# Fitting a helical minibinder to a DUF1697 protein

This site on a DUF1697 domain-containing protein from Lactobacillaceae posed a problem of mixed chemistry. Aromatic and aliphatic side chains lay among arginines, lysines and asparagines, so a binder had to cover greasy surface without leaving buried polar groups unpartnered.

Target sequence: MDYLLLLRGVNVGGNHRVPMAELRAQLEQAGFTNVASYINSGNLLFASDAPVSEVEALVERILLQEYDWSIPFTLLSQGDIAELIVAAPIWWGEREDWRHNALFKLHGYQTEFDQLILDKVTEEYDQVFVTAHVIFWSSPSKVHYSRALYAKMLNEPFYPEVSIRNRNTTLKLAAMMEKRADEELDN

Starting binder: SLKEIAREIVRAIWALWDLYKAYGDDDLGQEIDDAIFQLIALLLKVRKMIKESGEEYDEEKEEAKQ

Predicted structure:
């Protein structure tokens, strides 16, 4: 059973360093298999037959033991990733003058944040679709960028409770997870 | 001045967007997107400081083609 691990706030501008090679080795030493990572923003893939609650507890323990700050994260199964791809709105990725992102909900994400976001956005400046694990969010890149809720989220209570990946990264991670699932079926 | 600083931040945001559109592969693209986000946040703080000073400031003119 394969999992995608998404970290928040690692390797940003040379701060909060988490070398991917070191974290991969720690995950392998803990008994996870087929361990891989993608780019430096904290995207790790691995397999385990343990119950998800035990996987999460072990990941949390590794991160607390190896690094000197609390690293927020979320863990998604292959099923969660498959649902994400099916749920992606058709408008996500369409506008060339907009940025297209996925906001992955972390453990501290409160369900009331969904409505907080929906109450504040307008279609003119934010296109938003909220799901169980991810918020699909598109917003202007050059014209009217400062009007979007996306540009103002530093002051919002949901901001520390999401981990953001752009659409290209999100789709690449989903493809990697899909390939791993196909290889398991061919066993 | 704060207005001059805001103008330079807008120019930097435009330059990063041009870099993003031309070279925003998976590795560089994520870094550029993060940088743009931080600059927009800073710009909004500077604009708030300008408004609190009581100076006239037209955000639409400043975001129009510079």
């Amino acid at each position: 059973m394969d999992y995608l691990l998404l970290l928040r706030g690692v390797n940003v501008g040379g701060n909060h360093r988490v070398p991917m090679a070191e974290l991969r080795a720690q995950l392998e030493q803990a008994g996870f298999t087929n361990v891989a990572s993608y780019i430096n923003s904290g995207n790790l893939l691995f397999a385990s037959d343990a119950p998800v609650s035990e996987v999460e507890a072990l990941v949390e323990r590794i991160l607390l033991q190896e690094y000197d700050w609390s690293i927020p994260f979320t863990l998604l199964s292959q099923g969660d990733i498959a649902e994400l791809i099916v749920a992606a709105p058709i408008w996500w990725g369409e506008r060339e003058d907009w940025r297209h992102n996925a906001l992955f909900k972390l453990h501290g994400y409160q369900t009331e944040f969904d409505q907080l976001i929906l109450d504040k956005v307008t279609e003119e400046y934010d296109q938003v679709f909220v799901t169980a694990h991810v918020i699909f969010w598109s917003s202007p890149s050059k014209v009217h960028y400062s009007r979007a809720l996306y540009a103002k989220m530093l002051n919002e209570p949901f901001y520390p409770e999401v981990s953001i990946r752009n659409r290209n990264t999100t789709l690449k991670l989903a493809a990697m997870m899909e390939k791993r699932a196909d290889e398991e079926l061919d066993n | 001045s704060l207005k001059e600083i805001a103008r330079e931040i807008v120019r930097a945001i435009w330059a990063l967007w041009d870099l993003y559109k031309a070279y925003g592969d998976d590795d560089l693209g994520q870094e550029i997107d993060d940088a743009i986000f931080q600059l927009i946040a800073l710009l909004l703080k500077v604009r708030k400081m300008i408004k609190e000073s009581g100076e006239e400031y037209d955000e639409e003119k400043e975001e129009a083609k510079q």

Each variant was made from the template, meaning the best design up to that point. All structures and binding effects were computed rather than measured, and may be mistaken.

## 1. Phe37→Leu/Glu60→Pro

This pair was predicted to be tolerated, with no real change, and the template stayed. On helix 2, Leu37 kept the phenylalanine's partners, target Tyr150, Met153 and Tyr159, and added target Ala151 and Leu154. On helix 3, Pro60 gave up a salt bridge to target Arg147. Either that bridge mattered little or the mutations offset each other.

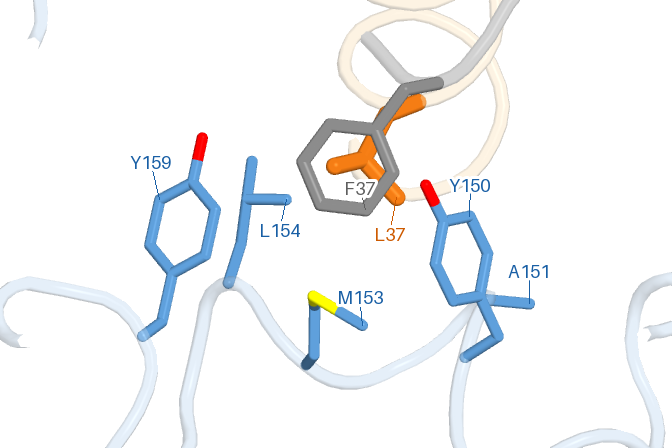
Phe37→Leu near target Tyr150, Met153 and Tyr159, with the old side chain gray, the new one orange and target residues blue. In every panel, a dashed line is a polar contact in that particular model; a bond that most other predictions lack is treated as absent in the text.

## 2. Leu43→Tyr/Glu60→Asp

A large predicted gain made this variant the template. Tyr43, on helix 2, lay against target Tyr145 as leucine had, perhaps offering a broader surface. The shorter Asp60 only grazed target His144 and Arg147. In the binder's loop, Gly24 and Asp25 gained hydrogen bonds to target Asn168. Neither mutation could be credited alone.

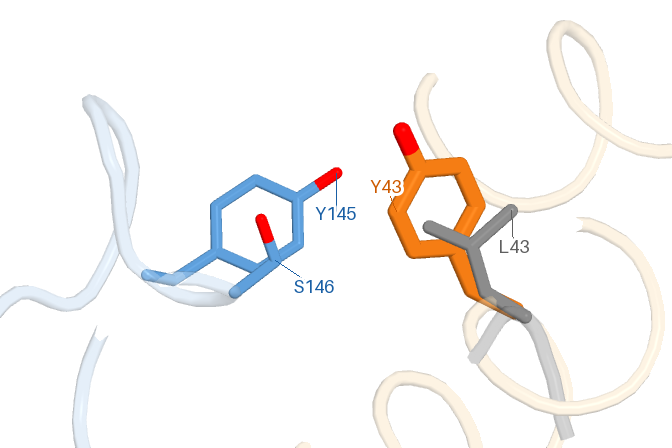
Leu43→Tyr beside target Tyr145 and Ser146.

## 3. Trp17→Tyr/Ile40→Trp

These mutations were predicted to be severely damaging and were dropped. Trp17, on helix 1, had spread across target Asp97, Trp98, Arg99, Ser141 and Lys142; the smaller tyrosine covered less, though it hydrogen-bonded to the backbone of target Trp98. On helix 2, Trp40 gained a hydrogen bond to target Tyr145 but left target Ala151. The new bonds apparently could not replace the lost packing.

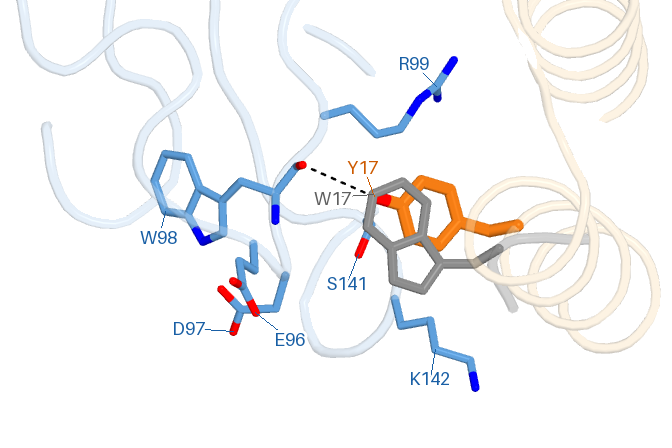
Trp17→Tyr among target Asp97, Trp98, Arg99, Ser141 and Lys142.

## 4. Ala22→Lys/Lys51→Glu

The result was a predicted gain, and both mutations were carried forward. Neither position 22 on helix 1 nor position 51 on helix 2 touched the target steadily, before or after. Binder Tyr20 acquired a hydrogen bond to target Asn166, but direct contacts at the mutated sites did not explain the improvement.

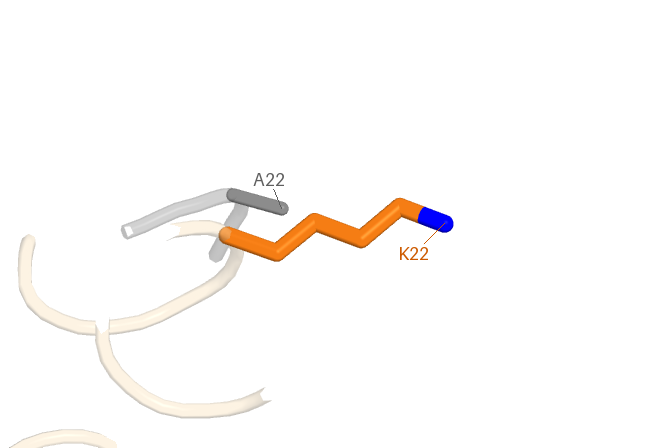
Ala22→Lys, with no target residue close enough to draw.

## 5. Asp27→Gln/Phe37→Met/Glu59→Pro

This combination gave a large predicted loss and was discarded. On helix 2, Gln27 lost the hydrogen bond to target Tyr38, while flexible Met37 retained target Tyr150 but no longer reached target Met153 or Tyr159. Pro59 removed a hydrogen bond to target Ser146 and, lacking a backbone amide hydrogen, may have disturbed helix 3.

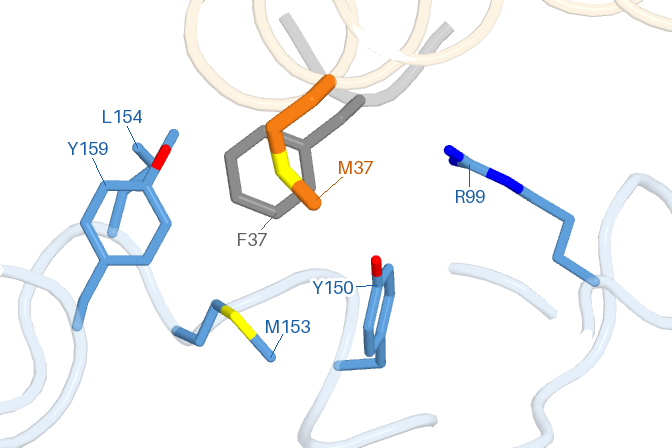
Phe37→Met facing target Tyr150, Met153, Leu154 and Tyr159.

## 6. Trp14→Met/Asp18→His/Glu63→Trp

The predicted loss was large, so the template stood. Helix 1 had held target Lys142 through a hydrogen bond from Trp14 to its backbone and a salt bridge from Asp18. Methionine kept only the packing, and histidine, usually uncharged, made no lasting contact. On helix 3, Trp63 forfeited the hydrogen bond to target Tyr145.

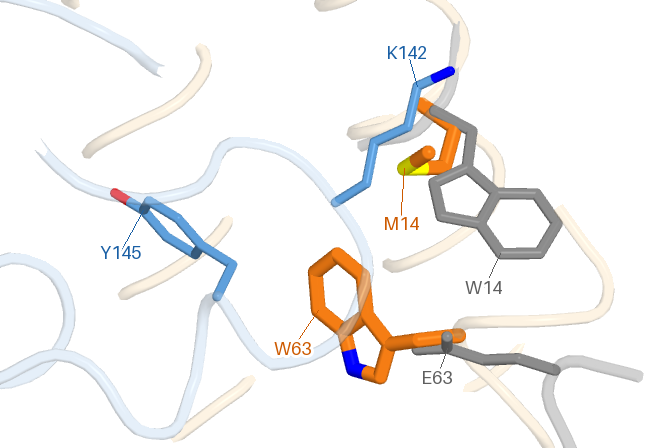
Trp14→Met/Glu63→Trp with target Lys142 and Tyr145.

## 7. Trp14→Gln/Ile40→Gln/Ala41→Leu

Predicted to be strongly damaging, this set was not kept. Gln14 lost the bond to the backbone of target Lys142. Gln40 exchanged packing against target Ala151 for a hydrogen bond to target Arg99, possibly a poor trade because burying an amide strips away its water. Leu41 met target Leu154, as alanine had.

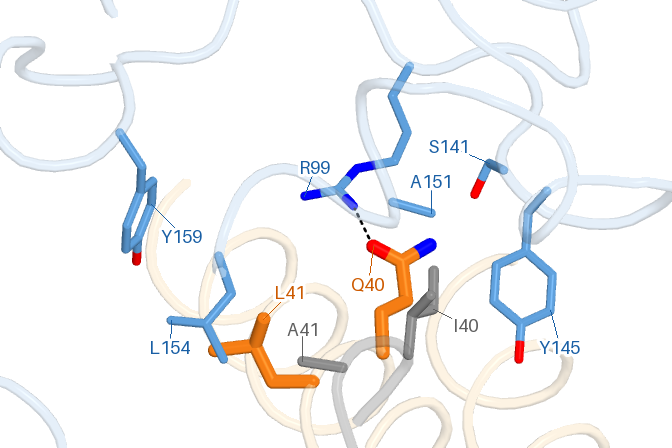
Ile40→Gln/Ala41→Leu near target Arg99, Tyr145, Ala151 and Leu154.

## 8. Gly24→Pro/Asp27→Ser/Gln30→Met

A large predicted loss left the template in place. Gln30, on helix 2, had hydrogen-bonded to target Thr169 and the backbone of target Asn166. Methionine, with no amide, merely rested against target Arg165. New bonds from the Pro24 backbone to target Asn166 and from Ser27 to target Asn40 seemingly failed to compensate.

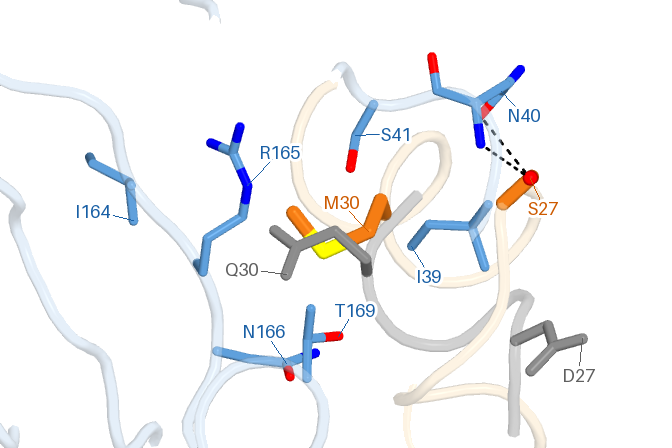
Gln30→Met/Asp27→Ser among target Ile39, Asn40, Arg165, Asn166 and Thr169.

## 9. Asp26→Gly/Arg47→Leu/Asp60→Glu

This variant was predicted to be advantageous and became the template. Loop residue Gly26 only brushed target Tyr38 and Ile39, Leu47 on helix 2 had no steady partner, and position 60 paired with target Arg147 both before and after. Glycine's flexibility may have let the loop settle, since the Gly24 backbone now bonded to target Asn166 and Asp27 to the backbone of target Asn40. No variant isolated that effect.

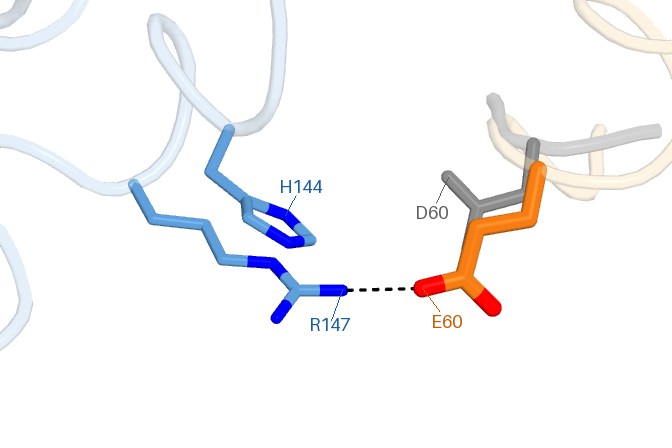
Asp60→Glu beside target His144 and Arg147.

## 10. Gly24→Arg/Gly26→Ala

Replacing these loop glycines brought a predicted loss, and the template was retained. Arg24 kept the backbone hydrogen bond to target Asn168 but lost that to target Asn166, and binder Asp27 released the backbone of target Asn40. The loop may have needed backbone angles that glycine adopts most easily.

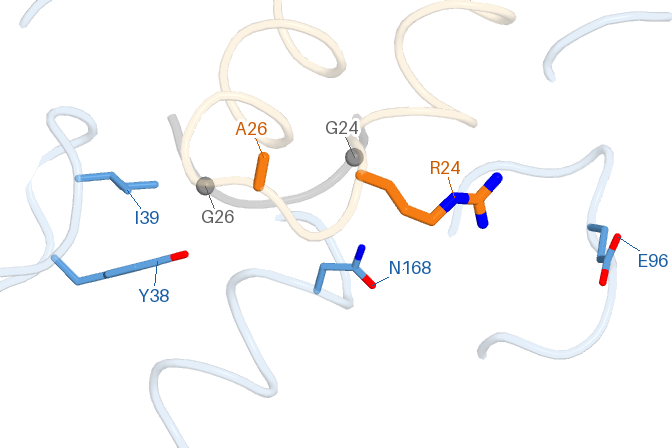
Gly24→Arg/Gly26→Ala near target Tyr38, Ile39 and Asn168.

## 11. Phe37→Tyr/Ile40→Val/Leu44→Phe

These helix 2 mutations were predicted to be highly damaging and were set aside. Tyr37 bonded to the backbone of target Leu154 but left target Tyr150, suggesting that its hydroxyl shifted the ring. Val40 and Phe44 kept their predecessors' partners, though perhaps with a poorer fit. Farther away, the binder's loop lost some contact with target Asn166 and Asn168.

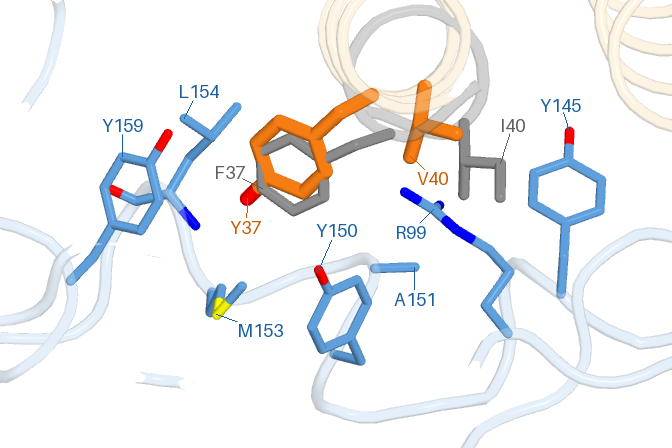
Phe37→Tyr/Ile40→Val with target Tyr145, Tyr150, Ala151 and Leu154.

## 12. Asp27→Thr/Leu44→Ile

The pair was predicted to be tolerated, roughly matching the template without replacing it. Thr27 stayed against target Ile39 but lost target Asn40, and Ile44 kept target Ser146 and Ala151 but lost target Lys152. The salt bridge from Glu60 to target Arg147 also disappeared. These contacts therefore looked dispensable.

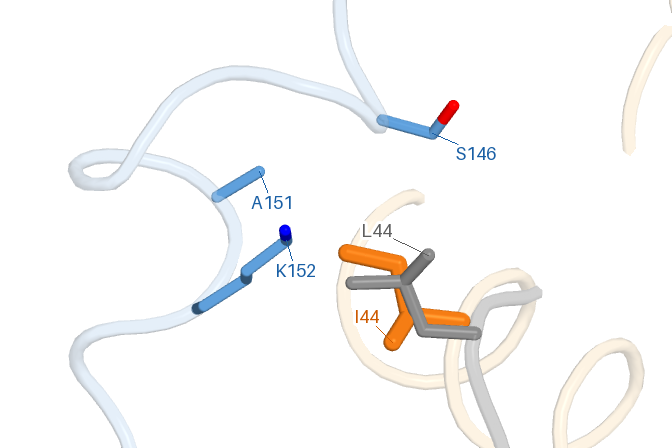
Leu44→Ile beside target Ser146, Ala151 and Lys152.

## 13. Asp27→Ser/Asp33→Tyr/Phe37→Tyr

This variant was rejected after a large predicted loss. It could not be placed reliably on the target, so its contacts were unknown. In the template, Asp33 on helix 2 formed a salt bridge with target Arg99, which a bulky, neutral tyrosine could not reproduce. Ser27 and Tyr37 had each appeared in earlier losing variants, leaving the cause unresolved.

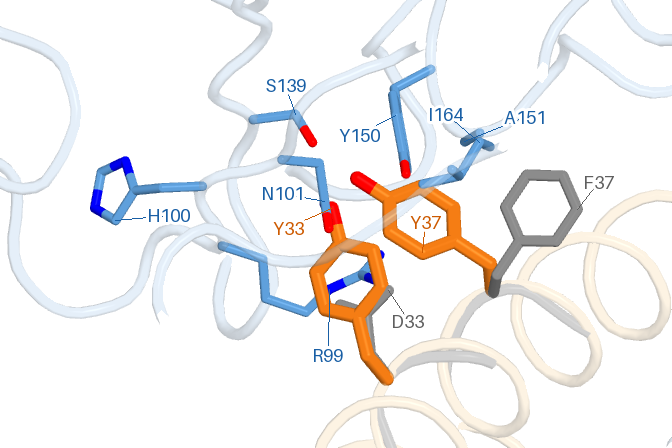
Phe37→Tyr/Asp33→Tyr laid onto the template's pose, near target Arg99, Asn101 and Tyr150.

## 14. Lys21→Arg/Gln30→Pro/Glu60→Gln

Together these were predicted to be very damaging, and none was kept. No trustworthy bound arrangement emerged. Proline would remove Gln30's bonds to target Asn166 and Thr169 and might distort helix 2, while Gln60 lacked the charge to pair with target Arg147. Lys21, on helix 1, had only skimmed target Asp97.

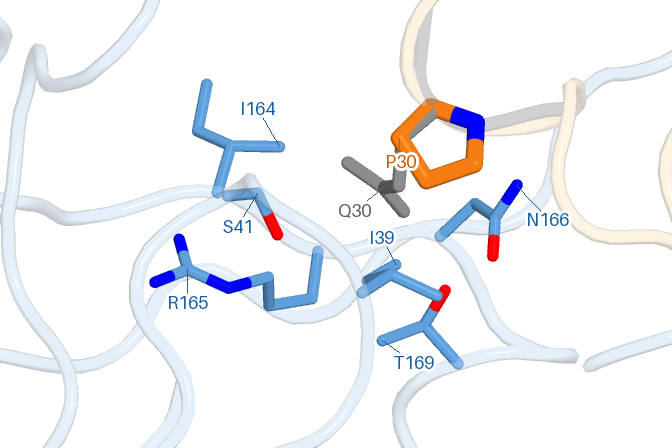
Gln30→Pro laid onto the template's pose, near target Arg165, Asn166 and Thr169.

## 15. Asp25→Leu/Ala41→Ile

The outcome was a large predicted loss, and the template remained. In the loop, Leu25 still touched target Asn168 but lost aspartate's hydrogen bond, and neighboring Gly24 lost its bond to target Asn166. Ile41 made fuller contact with target Leu154, yet its branched bulk may have displaced helix 2.

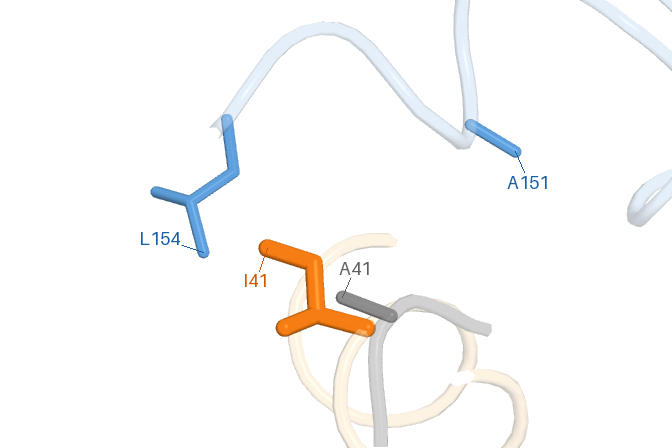
Ala41→Ile next to target Ala151 and Leu154.

## What this target wants from a binder

The best design was variant 9: SLKEIAREIVRAIWALWDLYKKYGDGDLGQEIDDAIFQLIALYLKVLKMIEESGEEYDEEKEEAKQ

It carried Ala22→Lys/Asp26→Gly/Leu43→Tyr/Arg47→Leu/Lys51→Glu and showed a large predicted gain over the start, with a confidently modelled interface.

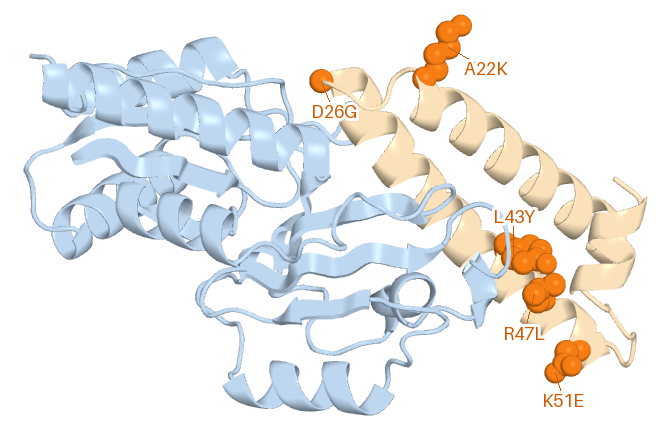
The final complex, with the target pale blue, the binder pale orange and side chains that differ from the start as orange spheres.

The predictions favored a closely fitted hydrophobic face on helix 2: phenylalanine or leucine at 37 against target Tyr150, Met153 and Tyr159, Ile40 and Tyr43 against target Tyr145, a small Ala41, and leucine or isoleucine at 44. On helix 1, they favored tryptophans at 14 and 17 around target Lys142.

Beside this face, they favored matched polar groups: Asp33 for target Arg99, Gln30 for target Asn166 and Thr169, and Asp25, flanked by glycines, for target Asn168. Binder position 60 appeared more forgiving.

Because mutations always came in groups, these preferences remained inferences. The predictions argued against shrinking the tryptophans, removing the matched polar groups, enlarging position 41, or changing the size or polarity of Ile40, even where doing so created a new hydrogen bond.